The target was the bacterial large ribosomal subunit protein uL10.

Target sequence: MTKQRKQEIVSELAEKFRKANGFYLVDFVGMNVGDSIRIRRVFKKMNVDYRVAKNTLILRALKEVGDYQLPTEIFSGQTAIIFGYDDPVSPAKTLKENIDKFNKPLFKGAYIDGQFFDAKQLKTVASLPTKQDLMASIVGSLHAPITGIVGSINAVMRDLASVIEEVAKKQAA

Starting minibinder sequence: SELEEELERELREFVDEVSRELYRVAVEISENPGDPEVDRAAAREMREVLESPEMRERMRRIEELQRRLRQ

All structures and binding outcomes described here were predicted from models of the complex, and none was measured.

Round 1 introduced V25→L/V27→F/A43→L into the binder. On helix 1, V25 had touched target M157 and V27 target F117, while A43 on helix 2 had only grazed M157. The variant was a better predicted binder and was carried forward. L25 stayed against M157, F27 spread across target strand residues Q115, F116 and F117, and L43 reached target M157 and R158. Binder Y23 also gained a hydrogen bond to the backbone of target P129, although R20 lost its salt bridge to target D113. The larger nonpolar side chains probably filled the interface more fully, but their contributions could not be separated.

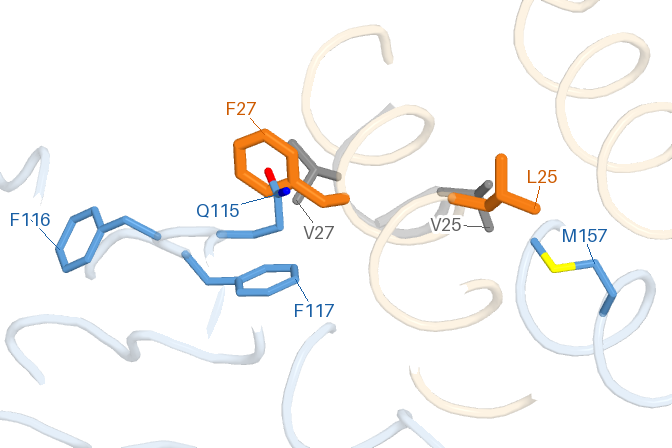
V27→F/V25→L beside target Q115, F116, F117 and M157, with old side chains in gray, new ones in orange and target residues in blue. In every panel, a dashed line is a polar contact in that particular model; a bond that most other predictions lack is treated as absent in the text.

Round 2 tested Y23→R on helix 1. Besides its backbone hydrogen bond, the tyrosine had nestled among target P88, V89, I112 and L128. The mutation gave a poorer predicted binder than the best design so far. Arginine formed a salt bridge with target D113 but gave up I112 and the bond to P129, suggesting that a charge pair could not replace the fit of the aromatic ring and its hydroxyl.

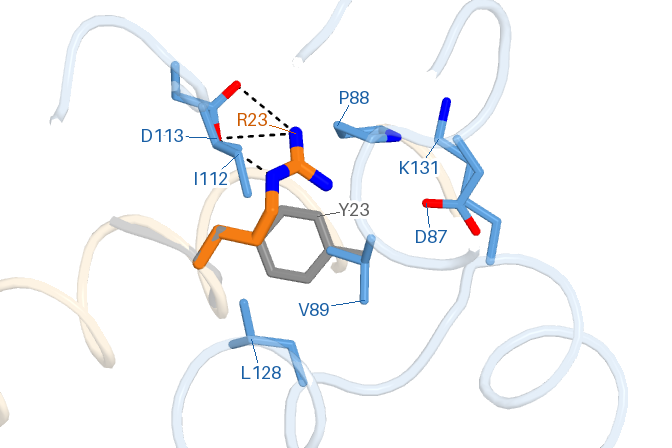
Y23→R among target P88, V89, I112, D113 and L128.

In round 3, F27→N/S30→Y replaced the ring lying on the target strand and a helix 1 serine hydrogen-bonded to target Q121. The result was a poorer predicted binder. N27 still touched target F117 and hydrogen-bonded to Q115, Q121 and the F116 backbone, while Y30 rested against target Q121 and I164. The new bonds, which compete with water, may not have repaid the loss of the ring at 27 or of the serine's bond.

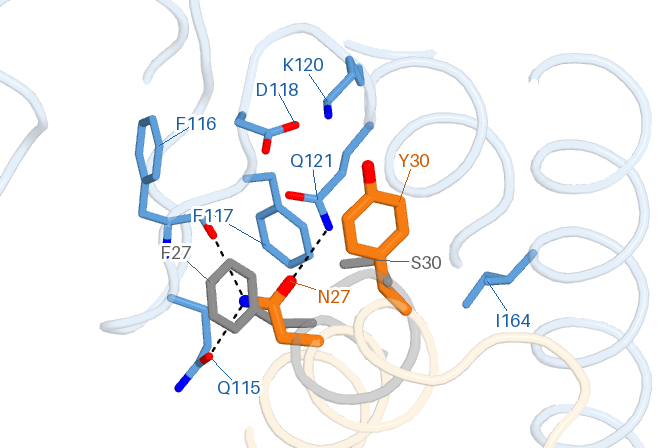
F27→N/S30→Y near target Q115, F116, F117, Q121 and I164.

Round 4, Y23→K/F27→R, changed both the tyrosine in the patch around target I112 and the phenylalanine over target Q115 to F117. This was a much poorer predicted binder. K23 paired with target D113 but lost L128 and the P129 hydrogen bond, and R27 no longer reached target F116. Flexible, charged side chains seemed ill suited to surfaces that had accommodated flat rings.

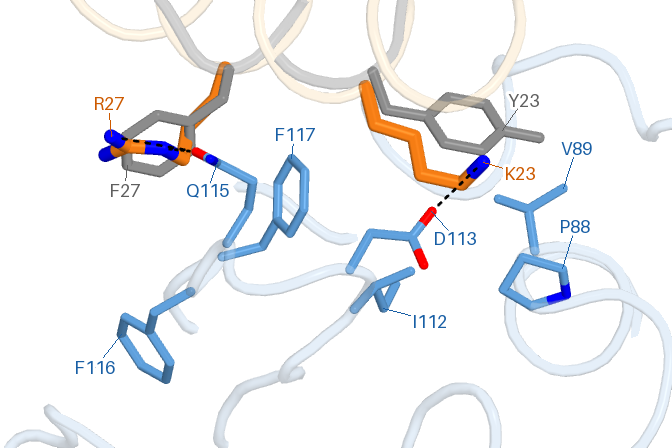
Y23→K/F27→R with target P88, V89, I112, D113 and Q115 to F117.

Round 5 made the single mutation A26→I on helix 1, where alanine had contacted target L160. A poorer predicted binder resulted. Isoleucine touched target L128, M157 and L160, but binder L22 came off L160, and binder F14 and M59 lost target I153 and V150, respectively. The branched side chain may have wedged the surfaces apart, gaining local contacts at the expense of others.

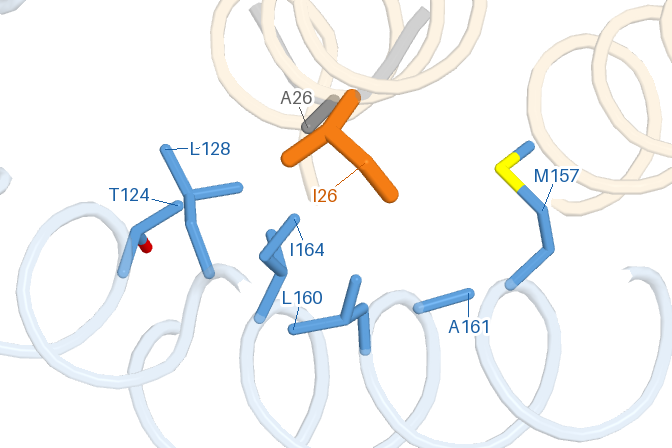
A26→I facing target L128, M157, L160 and I164.

Round 6 brought M59→I to helix 3, where methionine had lain against target I146, I149 and V150. The variant was a better predicted binder and became the best design so far. I59 retained only I149, while binder I62 gained contact with target L142. A shorter, less flexible side chain perhaps let the helix settle more favorably, even though it touched less of the target itself.

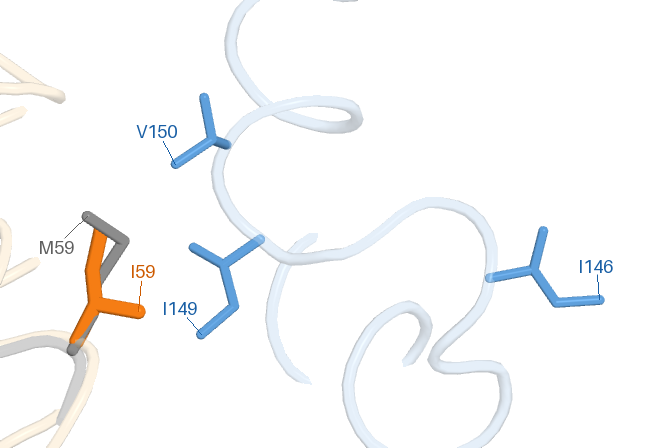
M59→I beside target I146, I149 and V150.

In round 7, A26→L replaced the alanine facing target L160. It produced a much poorer predicted binder. Leucine reached target L128, L160 and I164, and binder L22 again lost L160. Because leucine is normally comfortable in a helix, excess bulk was the likeliest explanation for both this result and the one with isoleucine.

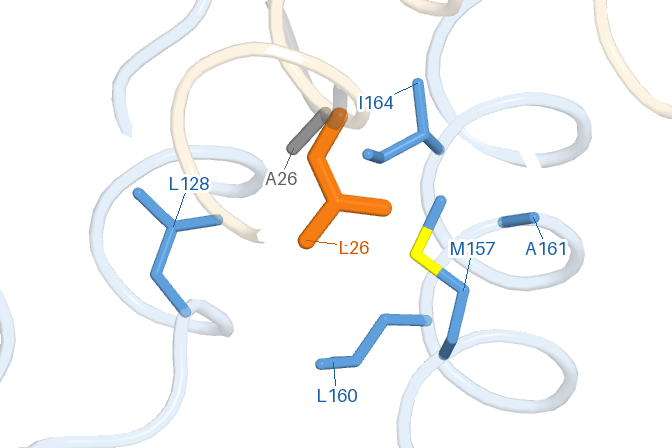
A26→L facing target L128, L160 and I164.

Round 8 combined R20→G/L22→K/R70→M. On helix 1, R20 had brushed target D113 and L22 had sat against target P129, M157 and L160, whereas R70 on helix 3 had no consistent partner. The variant was a far poorer predicted binder. It could not be placed reliably on the target, so its contacts were unknown. A charge at the nonpolar site of L22 was a plausible cause, as was a helix-loosening glycine.

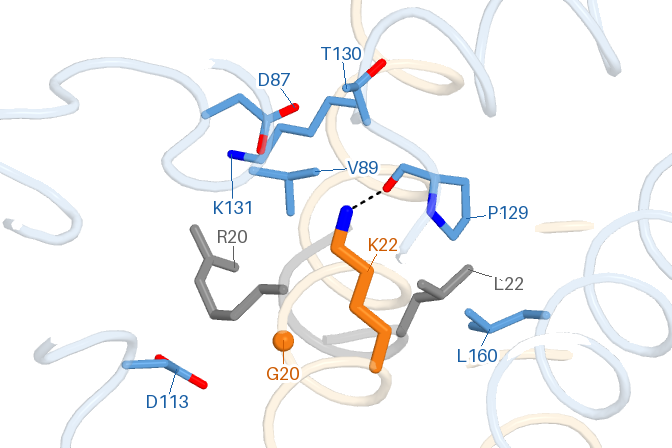
L22→K/R20→G with target D113, P129, K131 and L160.

Round 9 tested L11→M, at a helix 1 position that touched target M135. The variant was about as good a predicted binder as the best design so far, and the mutation was not kept. Methionine extended to target I138 and L142, and binder V15 gained target L134, but binder F14 lost target I153. These changes may have offset one another at a site that accepted either nonpolar residue.

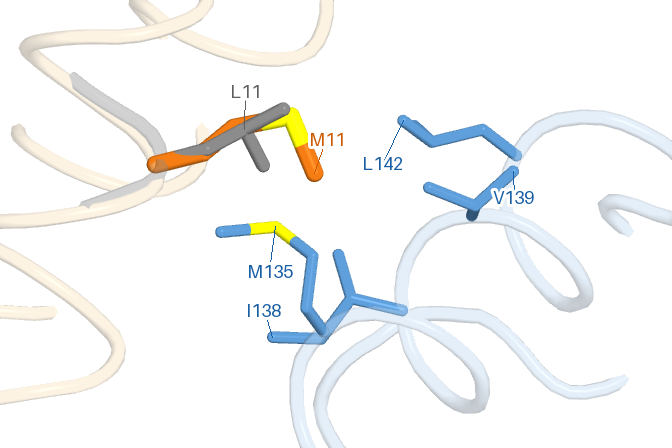
L11→M beside target M135, I138, V139 and L142.

Round 10 introduced F14→K/D39→F/R70→L. F14 on helix 1 had contacted target I138, I149 and I153, D39 on helix 2 had lain against the like-charged target E165, and R70 had made no lasting contact. Together the mutations gave a much poorer predicted binder. K14 kept only I138, F39 met target M157, R158 and A161, and L70 found no partner. Putting lysine among the isoleucines probably outweighed any relief of charge repulsion at 39, although neither mutation was tested alone.

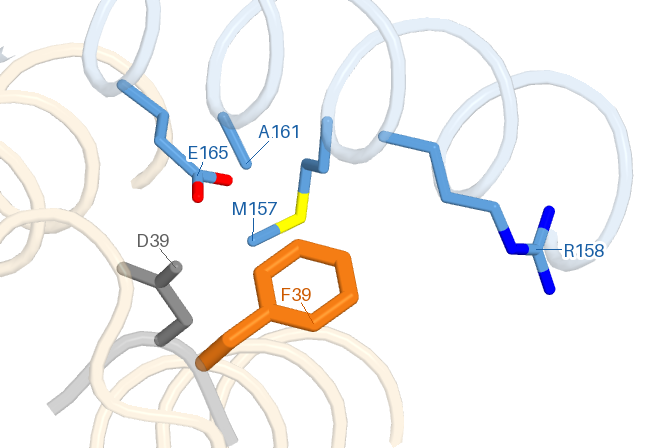
D39→F near target M157, R158, A161 and E165.

The mutations in round 11 were L25→G/E31→K/L50→F. L25 had touched target M157, E31 had hydrogen-bonded to target Q121, and L50 on helix 2 had met target V150 and I153. This combination was a poorer predicted binder. G25 had no stable contact, K31 only grazed Q121, and F50 traded V150 for M157. Binder L22 and I29 also lost contacts, so helix 1 may have been less well seated.

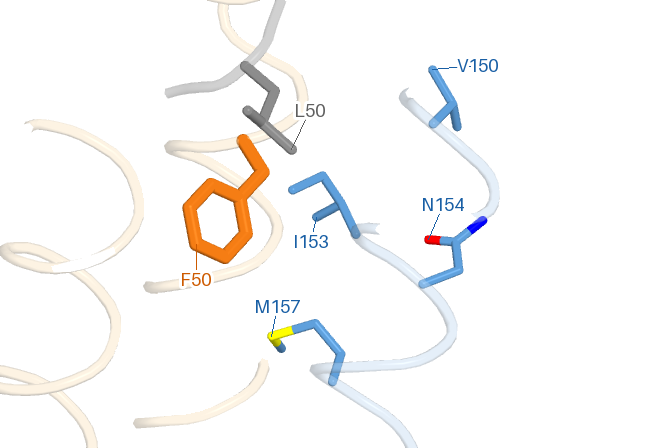
L50→F beside target V150, I153, N154 and M157.

Round 12, Y23→Q/N32→G, altered the tyrosine bonded to target P129 and a loop asparagine that had lightly touched target E165. The design was a far poorer predicted binder. Q23 merely skimmed the tyrosine's site and lacked its hydrogen bond, and G32 made no steady contact. As with arginine and lysine at 23, loss of the tyrosine's fit was a likely cause, though added loop flexibility could have contributed.

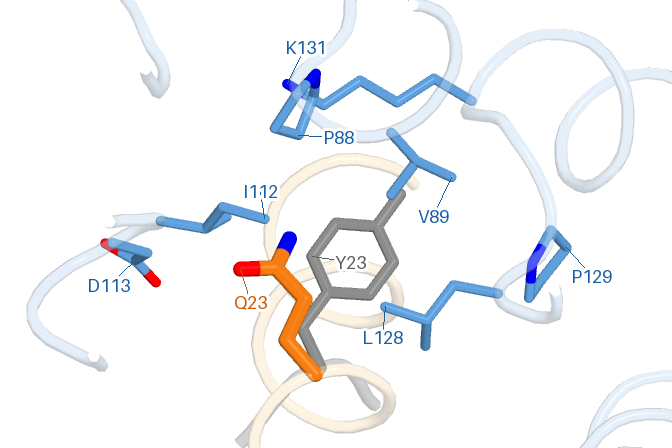
Y23→Q among target P88, V89, I112, D113, L128 and P129.

Round 13 placed V15→Q/A26→W/F27→H along helix 1. V15 had contacted target K131 and M135, A26 target L160, and F27 the target strand. A much poorer predicted binder emerged, with no dependable bound arrangement from which to read contacts. Tryptophan was probably too large for a position that had disfavored isoleucine and leucine, but the more polar residues at 15 and 27 may also have mattered.

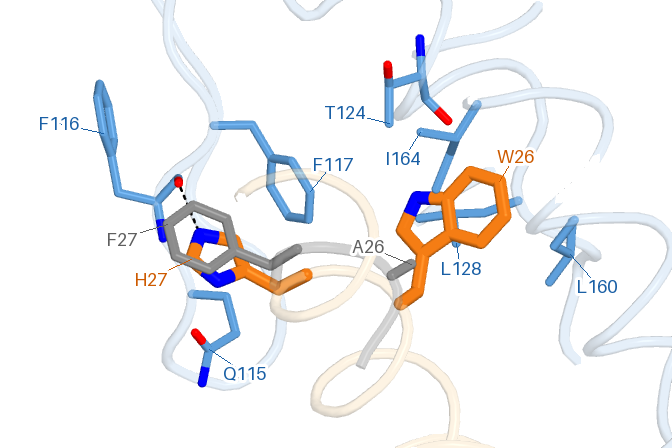
A26→W/F27→H with target Q115 to F117, L128, L160 and I164.

Round 14 tested D16→F/V49→F. D16 on helix 1 had formed a salt bridge with target K131, and V49 on helix 2 had no regular contact with the target. The variant was a better predicted binder, and both mutations were carried forward. F16 scarcely touched K131 and F49 still lacked a steady partner, so the contacts did not explain the gain.

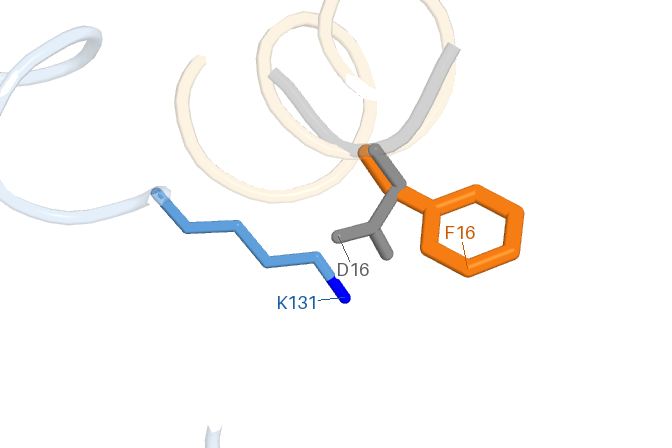
D16→F beside target K131.

In round 15, F16→D/E45→R/I59→M changed the phenylalanine grazing target K131, a helix 2 glutamate without a target partner, and the isoleucine on target I149. This yielded a poorer predicted binder than the best design so far. D16 recovered its salt bridge, R45 stayed unengaged, and M59 regained target I146 and V150, while binder I62 lost target L142. The return to methionine could have accounted for the decline, given round 6, but effects at 16 and 45 were not excluded.

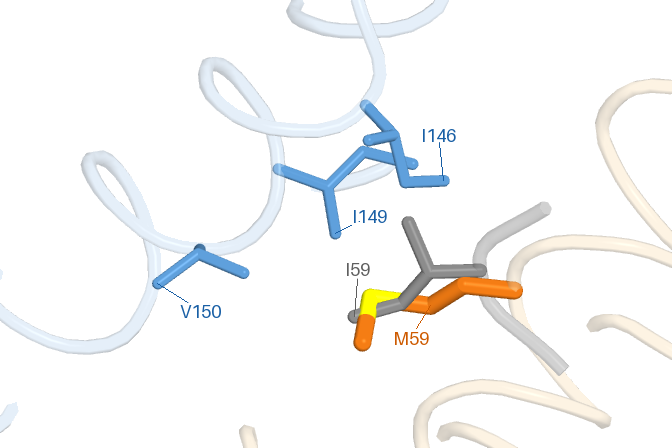
I59→M beside target I146, I149 and V150.

Round 16 made one mutation in each helix, F14→G/M46→V/I62→M. F14 had lain on target I138, I149 and I153, M46 on target I153 and M157, and I62 on target L142. The variant was a far poorer predicted binder, and its position on the target was uncertain. Removing the ring and shortening the methionine would be expected to hollow out the packing around I153, and both glycine and valine could have weakened their helices.

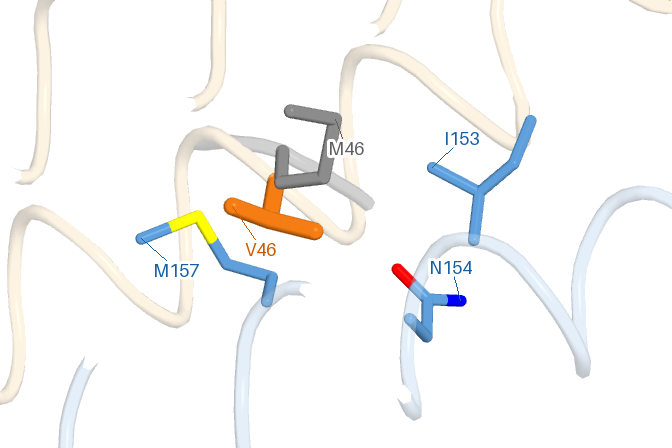
M46→V near target I153, N154 and M157, with the variant overlaid on the earlier design's pose.

Round 17 tested I59→M/E63→R on helix 3, where I59 had rested on target I149 and E63 had only brushed it. The pair made a poorer predicted binder. M59 touched target I149 and V150, R63 skimmed target P145, I146 and I149, and binder I62 again lost target L142. This was consistent with isoleucine at 59 seating the helix better, although the arginine might have shared responsibility.

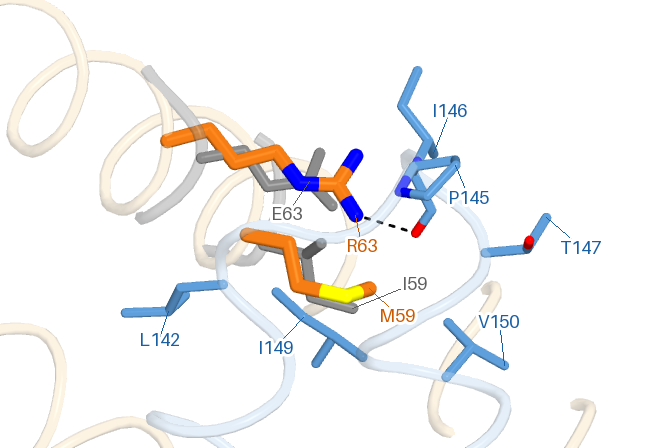
E63→R/I59→M near target L142, P145, I146, I149 and V150.

The best design overall came from round 14 and carried D16→F/V25→L/V27→F/A43→L/V49→F/M59→I. It was a far better predicted binder than the starting design, and its interface was modelled with confidence.

Final sequence: SELEEELERELREFVFEVSRELYRLAFEISENPGDPEVDRAALREMREFLESPEMRERIRRIEELQRRLRQ

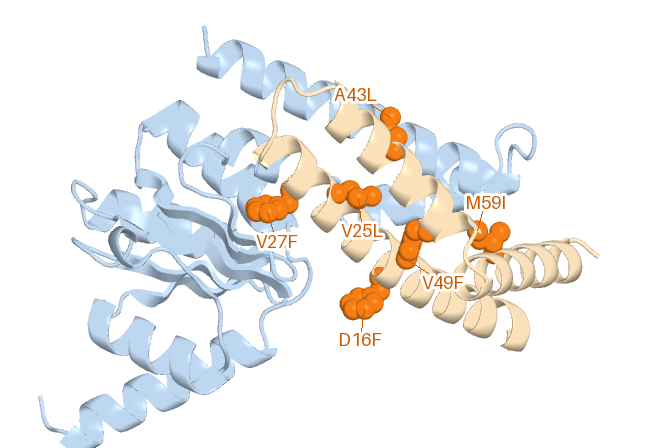
The whole final complex, with the target in pale blue, the binder in pale orange and side chains that differ from the start as orange spheres.

The predictions favored a largely nonpolar interface led by binder helix 1. Tyrosine at 23 fitted among target P88, V89, I112 and L128 while bonding to the P129 backbone, and a small alanine suited position 26 opposite target L160. Evidence from combined mutations also supported aromatic residues at 14, against the target's isoleucines, and at 27, over its strand, along with leucine at 22. Binder L25, L43, M46 and L50 covered the target helix from V150 to R158. On helix 3, isoleucine was preferred to methionine at 59, with I62 reaching target L142. The phenylalanines at 16 and 49 were favored as a pair, for unclear reasons.

The predictions disfavored bulk at 26, as well as designs with charged or polar replacements at 14, 22, 23 or 27 or with glycine in helix 1. Added salt bridges and hydrogen bonds did not improve predicted binding when they came at the cost of well-fitted aromatic packing.